Side-chain edits in a minibinder against a HipA domain-containing protein

The surface that the binder covers on its target, a HipA domain-containing protein from Rhabdochlamydia, is built from helices, strands and loops. Aromatic and aliphatic side chains lie there among charged ones. The binder has 67 residues arranged in three helices.

Target sequence: MAYWLCKRSIEYAYHLMAKTAHLCVSEAKLFPSKKGPGYFGVKRFDRVDGRRVHMHTISGLVHADYRFPSLDYETIMKATLWLTKDSQEGEKQFRATVFNVLSHNRDDHSKNFSFLMDEKGVWRVSPAYDLTFSSGPSGEHCSMIMKEGKNPTLSHLLKLAEISNIKKQKALQIIDEVKMAMAKWRNFAKDLGLSSTSFKMVQTALNHVNKTVFS

Starting binder: MKKYNEKRLDELAAKATPKAKRKFYRKARRAIRRAKRRGDKSEPQLELLIVLIAIQVFDADEEEQAR

Structure prediction before any mutation:
């Protein structure tokens, strides 16, 4: 019994870029349709081998009115390290952060961050989900990167890595891998038949972010 | 259940200042009571909740003292 979530073409292109950038993502599949362009399915990660895997989102807890200040990536990284006790999980979360910055995924609020816990009580970062091109409020990231929401730079990302106990050399390697994956946007957009308008909108944003981060 | 919550609170507070510990315990215990009155937060959800509260409280305390 397969559990699949329907995704739009631009979300699928972002899924392919995330895969190229070595993010942890779920399996994806194209489901064609006779009456339209079809749809793209991404496998659910809260069901593994017929067993439910418990997903725990940050937003579910904030909604319970705990007077939590605005979410930022420092908080996400600290929660990740504390829960998982695993530097590899910290690197996964940092890579996802870099992807959101470089891919112009700015609707990156607390609903998009979750953790899984297995039967042995071991916490892990969930597969990345809801990856897409998006503007945040006033064009800024919903979740700030070292107190910057509008124009994150390489310096902001490296400082986040430092407080997350990720060595500078490893952080630079992750950033470069994600940067190279952004170069695949043109190929994925073409292969998936995205409109010229959609292609240009995203490409323009990716170019601007690249200039801002790496200038 | 009672042991799990208290042990976890103690672990999170281990390195905090006395002032930050008191604030953390107060906020965490209140939040846990609210969650349980709503008919349940599983033990893993309670752990995530208290971790987020700890970060909130301890980061604010560190920033205040760094000034």
């Amino acid at each position: 019994m397969a559990y699949w979530l329907c995704k739009r073409s631009i979300e699928y292109a972002y899924h392919l870029m995330a895969k190229t950038a070595h993010l942890c993502v779920s399996e994806a599949k194209l489901f064609p349709s006779k009456k339209g362009p079809g749809y793209f399915g991404v496998k659910r990660f809260d069901r593994v081998d017929g067993r439910r895997v418990h997903m725990h989102t940050i937003s579910g807890l904030v909604h319970a009115d705990y007077r939590f200040p605005s979410l930022d990536y420092e908080t996400i990284m600290k929660a990740t390290l504390w829960l998982t006790k695993d530097s590899q999980e910290g690197e996964k979360q940092f890579r996802a952060t870099v992807f959101n910055v470089l891919s112009h995924n700015r609707d990156d609020h607390s609903k998009n961050f979750s953790f899984l816990m297995d039967e042995k009580g071991v916490w892990r970062v969930s597969p990345a989900y809801d990856l897409t091109f998006s503007s945040g409020p006033s064009g800024e990231h919903c979740s700030m990167i070292m107190k910057e929401g509008k124009n994150p730079t390489l310096s902001h990302l490296l400082k986040l890595a430092e407080i997350s106990n990720i060595k500078k050399q490893k952080a630079l390697q992750i950033i470069d891998e994600v940067k190279m994956a952004m170069a695949k946007w043109r190929n994925f957009a073409k292969d998936l038949g995205l409109s010229s308008t959609s292609f240009k909108m995203v490409q323009t944003a990716l170019n601007h972010v690249n200039k801002t981060v790496f200038s | 259940m009672k042991k799990y919550n208290e042990k976890r609170l103690d672990e999170l507070a281990a390195k905090a200042t006395p002032k930050a510990k008191r604030k953390f315990y107060r906020k965490a215990r209140r939040a846990i009571r609210r969650a349980k009155r709503r008919g349940d937060k599983s033990e893993p959800q309670l752990e995530l909740l208290i971790v987020l509260i700890a970060i909130q409280v301890f980061d604010a305390d560190e920033e205040e003292q760094a000034r």

All structures and outcomes here come from computation, and none is an experimental measurement. Each round edits the parent, the leading binder at that point, and is compared with it. Edits carry forward only when a variant becomes the parent.

The first round makes K15M in helix 1, where the lysine has no stable contact with the target. The modelled interaction gets stronger, and the variant becomes the parent. Methionine rests against target W82, which binder I55 now also reaches. A flexible, nonpolar chain probably covers the indole ring better than a charged one.

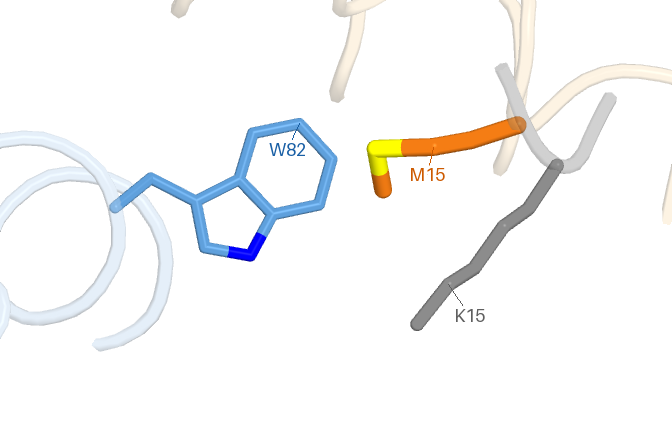
K15M beside target W82, with the old side chain gray, the new one orange and target residues blue. Dashes in these pictures mark polar contacts in a single prediction; a bond that most other predictions lack is treated as absent in the text.

M15L then replaces that methionine on target W82. The prediction is essentially unchanged, so methionine stays. Leucine meets the same ring, suggesting that either medium-sized nonpolar chain serves.

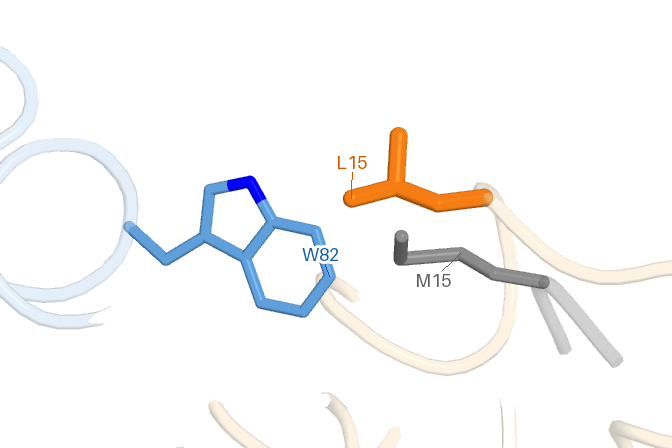
M15L with target W82.

In helix 3, I55K changes an isoleucine nestled among target T75, K78, A79 and W82. The variant comes out far behind in the prediction. No reliable binding pose emerges, plausibly because a charge is costly to bury in this largely nonpolar site, especially beside another lysine.

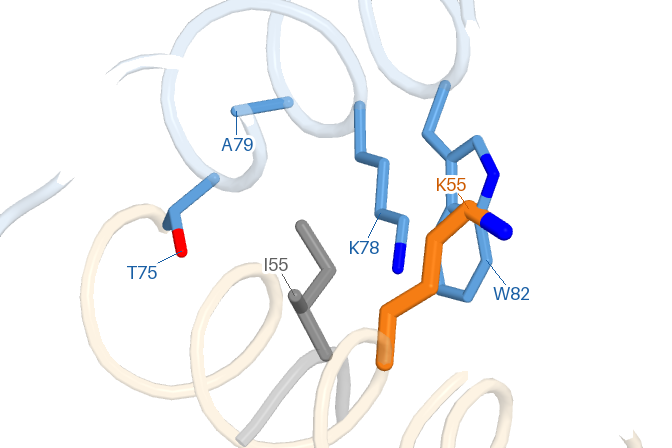
I55K, overlaid on the parent's pose, with target T75, K78, A79 and W82.

D59V removes the aspartate in helix 3 that forms a salt bridge with target K78. Predicted binding holds level, and the parent stands. Valine leans on K78 while binder E62 takes over the salt bridge, which may offset the loss, although E62 also approaches the like-charged target E74.

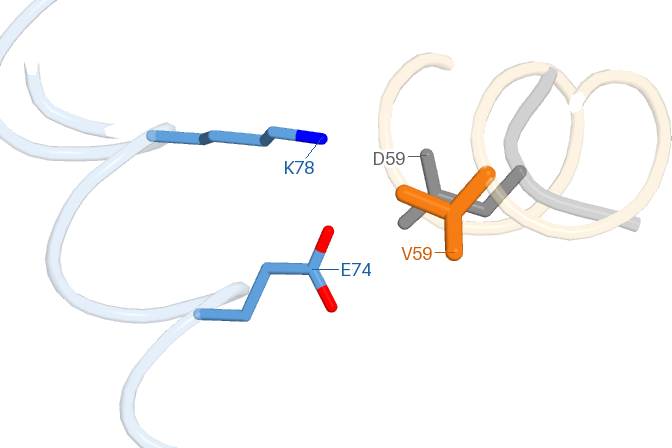
D59V with target E74 and K78.

The next round, Q56E, alters a helix 3 glutamine that lies against target Y66 and hydrogen-bonds to it. The modelled interaction is about as strong as before. Glutamate, nearly identical in shape, keeps both contacts, and the added charge brings no apparent benefit.

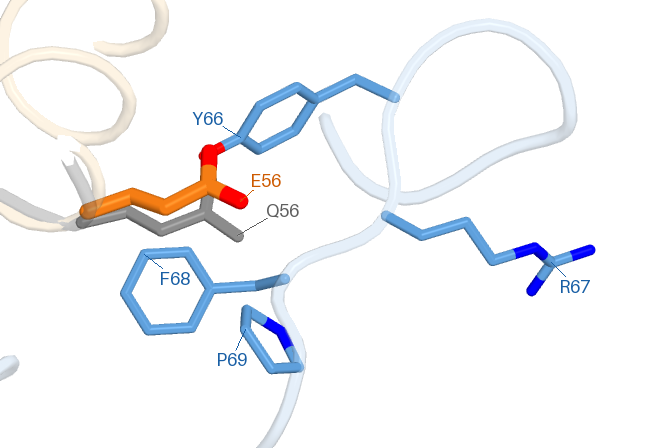
Q56E with target Y66, R67, F68 and P69.

A31Y enlarges an alanine in helix 2 that touches target Y66. This variant comes out ahead in the prediction and becomes the parent. The tyrosine also contacts Y66, presumably offering that loop residue more surface than a methyl group can. Elsewhere, binder R8 gains a hydrogen bond to the backbone of target L83, while binder Q45 leaves target H56.

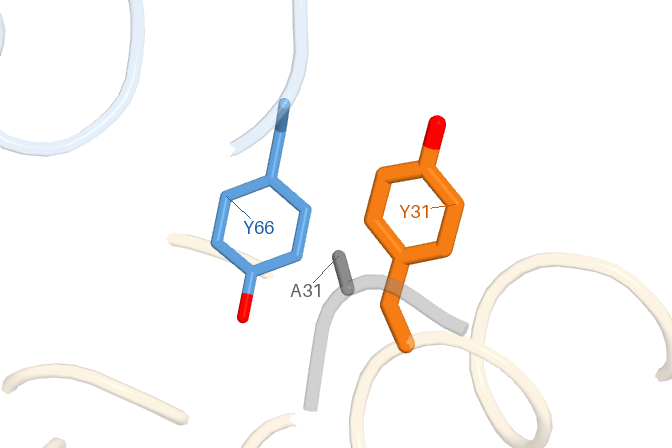
A31Y with target Y66.

I53M concerns a helix 3 isoleucine in contact with target F68. The prediction hardly moves, and isoleucine is kept. Methionine meets target Y66 instead, apparently trading one aromatic neighbour for another.

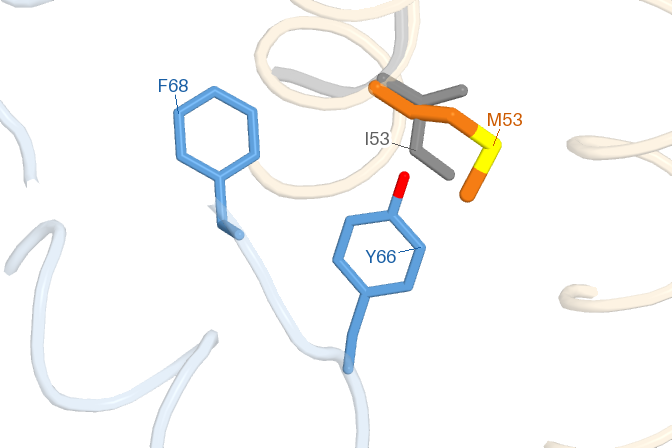
I53M with target Y66 and F68.

In helix 1, E11V replaces the glutamate that pairs with target K85. The modelled interaction gets weaker. Valine finds no lasting partner, and binder M15, A54 and F58 all lose touch with target W82. The salt bridge may therefore help hold the binder around the tryptophan.

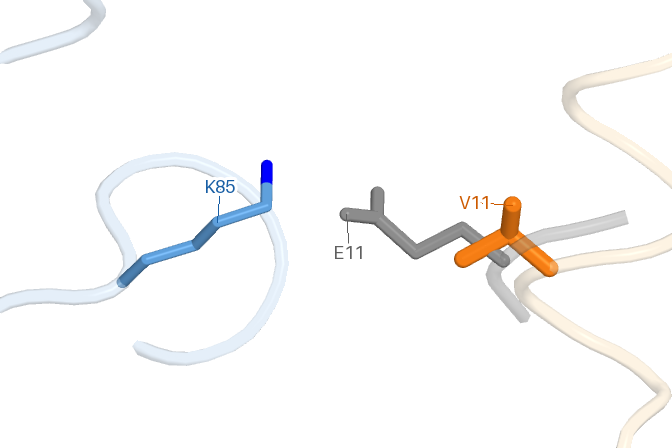
E11V with target K85.

L12I swaps the neighbouring leucine, which lies on target W82, for its isomer. The variant falls behind in the prediction. Isoleucine still reaches W82, but binder R8 loses its hydrogen bond, E11 its salt bridge and I55 its contact with the ring. Branching closer to the backbone may shift how helix 1 sits.

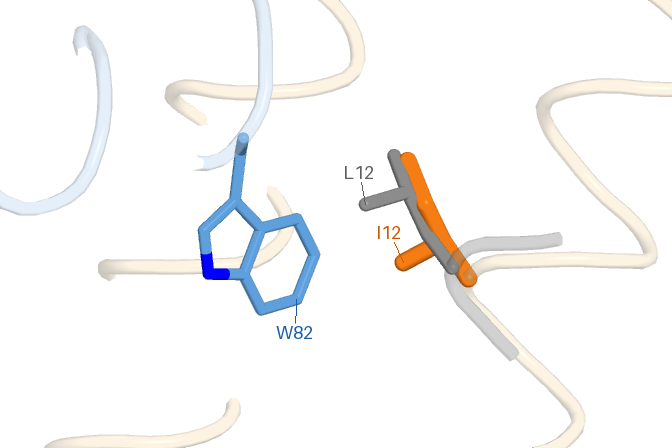
L12I with target W82.

M15F puts an aromatic ring in place of the methionine on target W82. Predicted binding weakens. Phenylalanine makes no consistent target contact, and binder R8 again loses its hydrogen bond. The rigid ring probably cannot fit where methionine and leucine do.

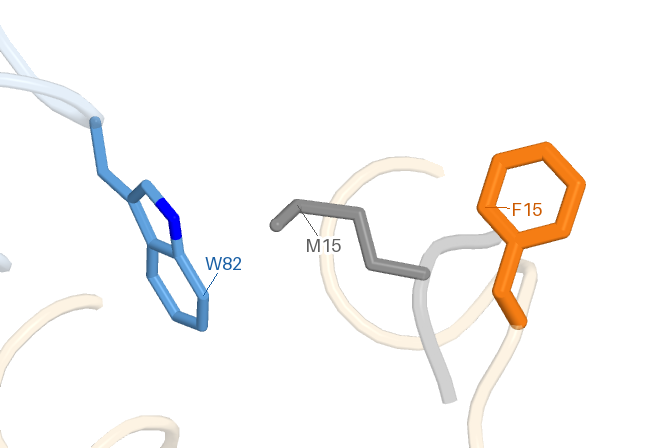
M15F with target W82.

D59F revisits the aspartate paired with target K78. The modelled interaction gets much weaker. Phenylalanine only grazes target E74 and K78, while binder L48 parts from target F115 and binder L52 from target L61. Since valine is tolerated, the likely trouble is bulk with no replacement salt bridge, rather than loss of the aspartate alone.

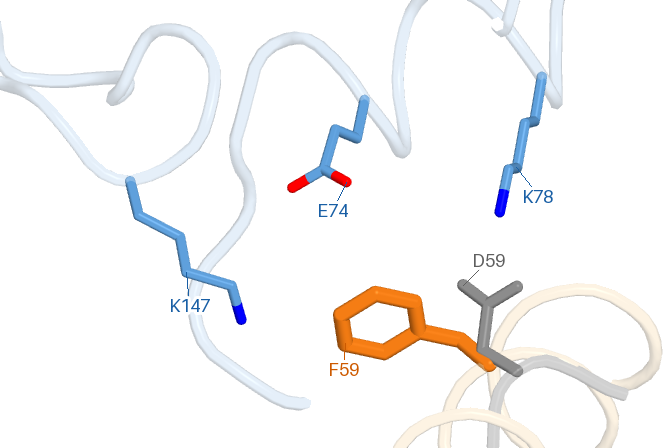
D59F with target E74, K78 and K147.

E11L+D59H changes two acids together, the partners of target K85 and K78 respectively. The pair lands far behind in the prediction, and the binder cannot be placed with confidence. Giving up both salt bridges is a plausible cause, but the edits' shares cannot be separated.

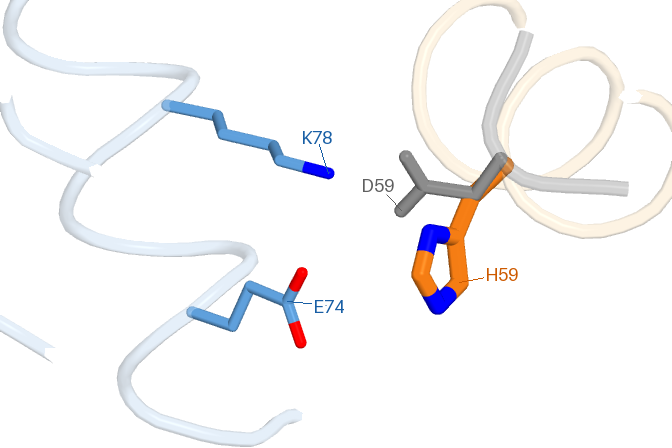
D59H, from E11L+D59H, with target E74 and K78.

I55T returns to the isoleucine among target T75, K78, A79 and W82. Computed binding is far weaker. The binder adopts a different pose, in which threonine merely brushes target L61. Taken with the lysine variant, this suggests that the site needs a substantial nonpolar side chain, and that branching alone is insufficient.

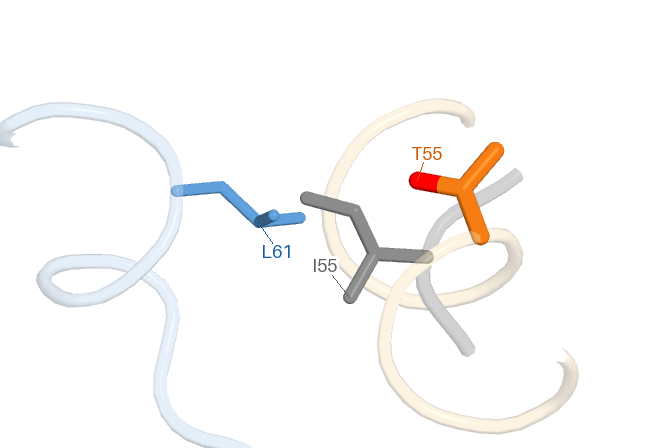
I55T with target L61, the parent overlaid on the new pose.

L48S shortens the helix 3 leucine that sits against target H56, L61 and F115. In the prediction it trails the parent by a wide margin. The model finds no dependable arrangement, probably because a small, polar serine leaves this hydrophobic patch unfilled.

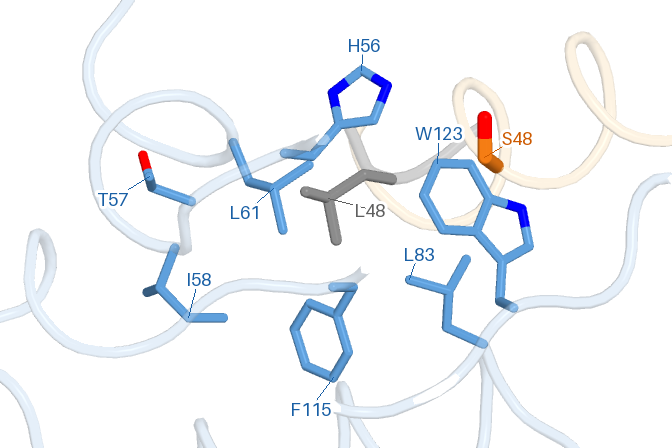
L48S with target H56, T57, I58, L61, L83, F115 and W123.

In helix 2, A35L extends an alanine that only skims target Y66. The variant ties with the parent in the prediction and is set aside. Leucine contacts target D65 and binder K27 hydrogen-bonds to Y66, but binder L52 leaves target F68, so gains and losses may cancel.

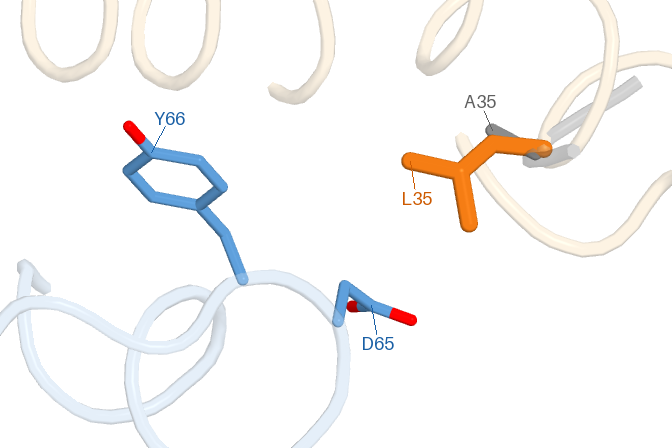
A35L with target D65 and Y66.

M15E+Q56M alters the methionine on target W82 and the glutamine that, in this parent, rests on target F68. The modelled interaction weakens greatly, leaving no trustworthy pose. A charge beside W82 would go against the nonpolar preference seen at binder position 15, although neither edit is tested alone.

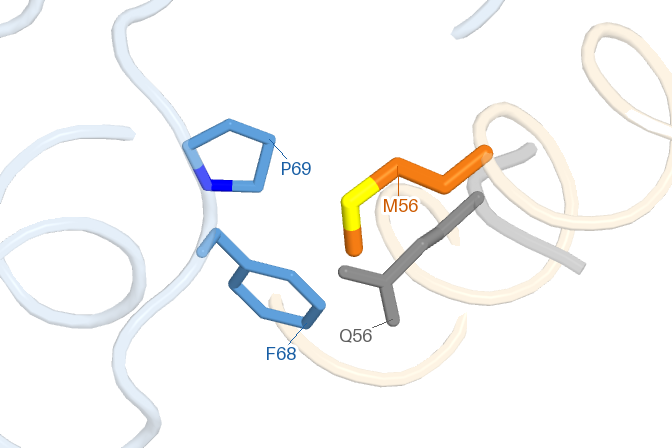
Q56M, from M15E+Q56M, overlaid on the parent's pose, with target F68 and P69.

Y4R+Q65R changes a helix 1 tyrosine in faint contact with target M117 and W123, and a helix 3 glutamine with no persistent target contact. The variant comes out far ahead in the prediction and becomes the parent. Binder R4 lies against target G121 and hydrogen-bonds to its backbone, which a glycine leaves accessible, while binder R65 finds no regular partner. The new bond is a plausible contributor, but the gain can be assigned only to the pair.

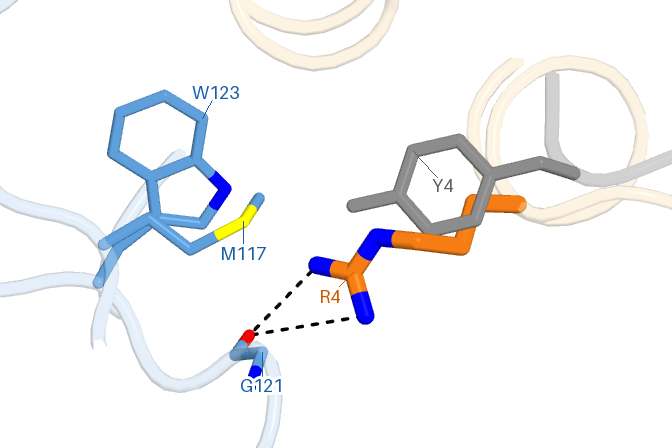
Y4R, from Y4R+Q65R, with target M117, G121 and W123.

R38Q takes away the helix 2 arginine that forms a salt bridge with target D65. Predicted binding stays much the same, and arginine is retained. Glutamine makes no sustained contact, so this charge pair seems to add little.

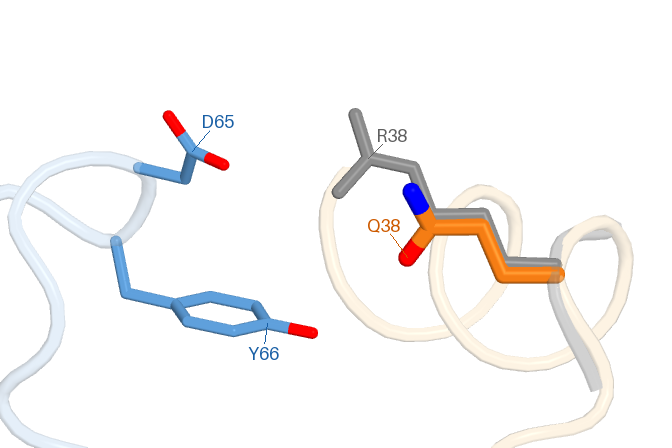
R38Q with target D65 and Y66.

The best design overall carries Y4R+K15M+A31Y+Q65R. Its interface is confidently modelled, and it comes out far ahead of the starting binder in the prediction.

Final binder: MKKRNEKRLDELAAMATPKAKRKFYRKARRYIRRAKRRGDKSEPQLELLIVLIAIQVFDADEEERAR

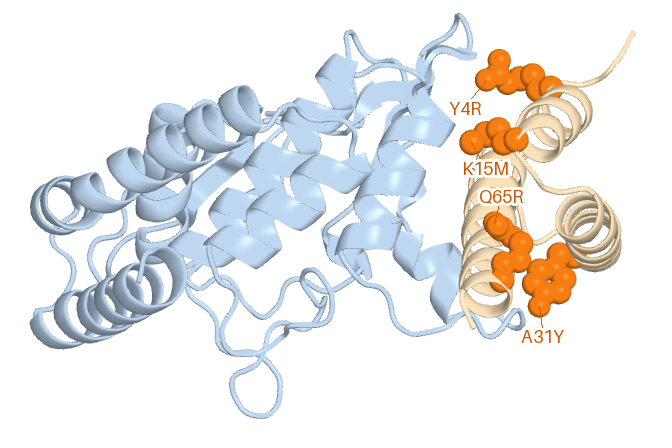
The final complex, with the target pale blue, the binder pale orange and the side chains that differ from the start as orange spheres.

The predictions favor a hydrophobic centre on the binder's helix 3, with L48 against target H56, L61 and F115, and I55 against target T75, K78, A79 and W82. Polar replacements at either position are to be avoided. Helix 1 does best covering target W82 with leucine rather than isoleucine at position 12, and methionine or leucine rather than lysine or phenylalanine at position 15. On helix 2, tyrosine at position 31 is preferred to alanine beside target Y66.

Around this centre, the predictions favor an acid at binder position 11 for target K85 and an acidic partner for target K78, normally binder D59. Valine is tolerated there, with binder E62 stepping in, but phenylalanine is not. Arginines at binder positions 4 and 65 are favored as a pair, the former reaching the backbone of target G121. Binder positions 35, 38, 53 and 56 accept the single edits tried with little predicted change, and appear to leave the most freedom.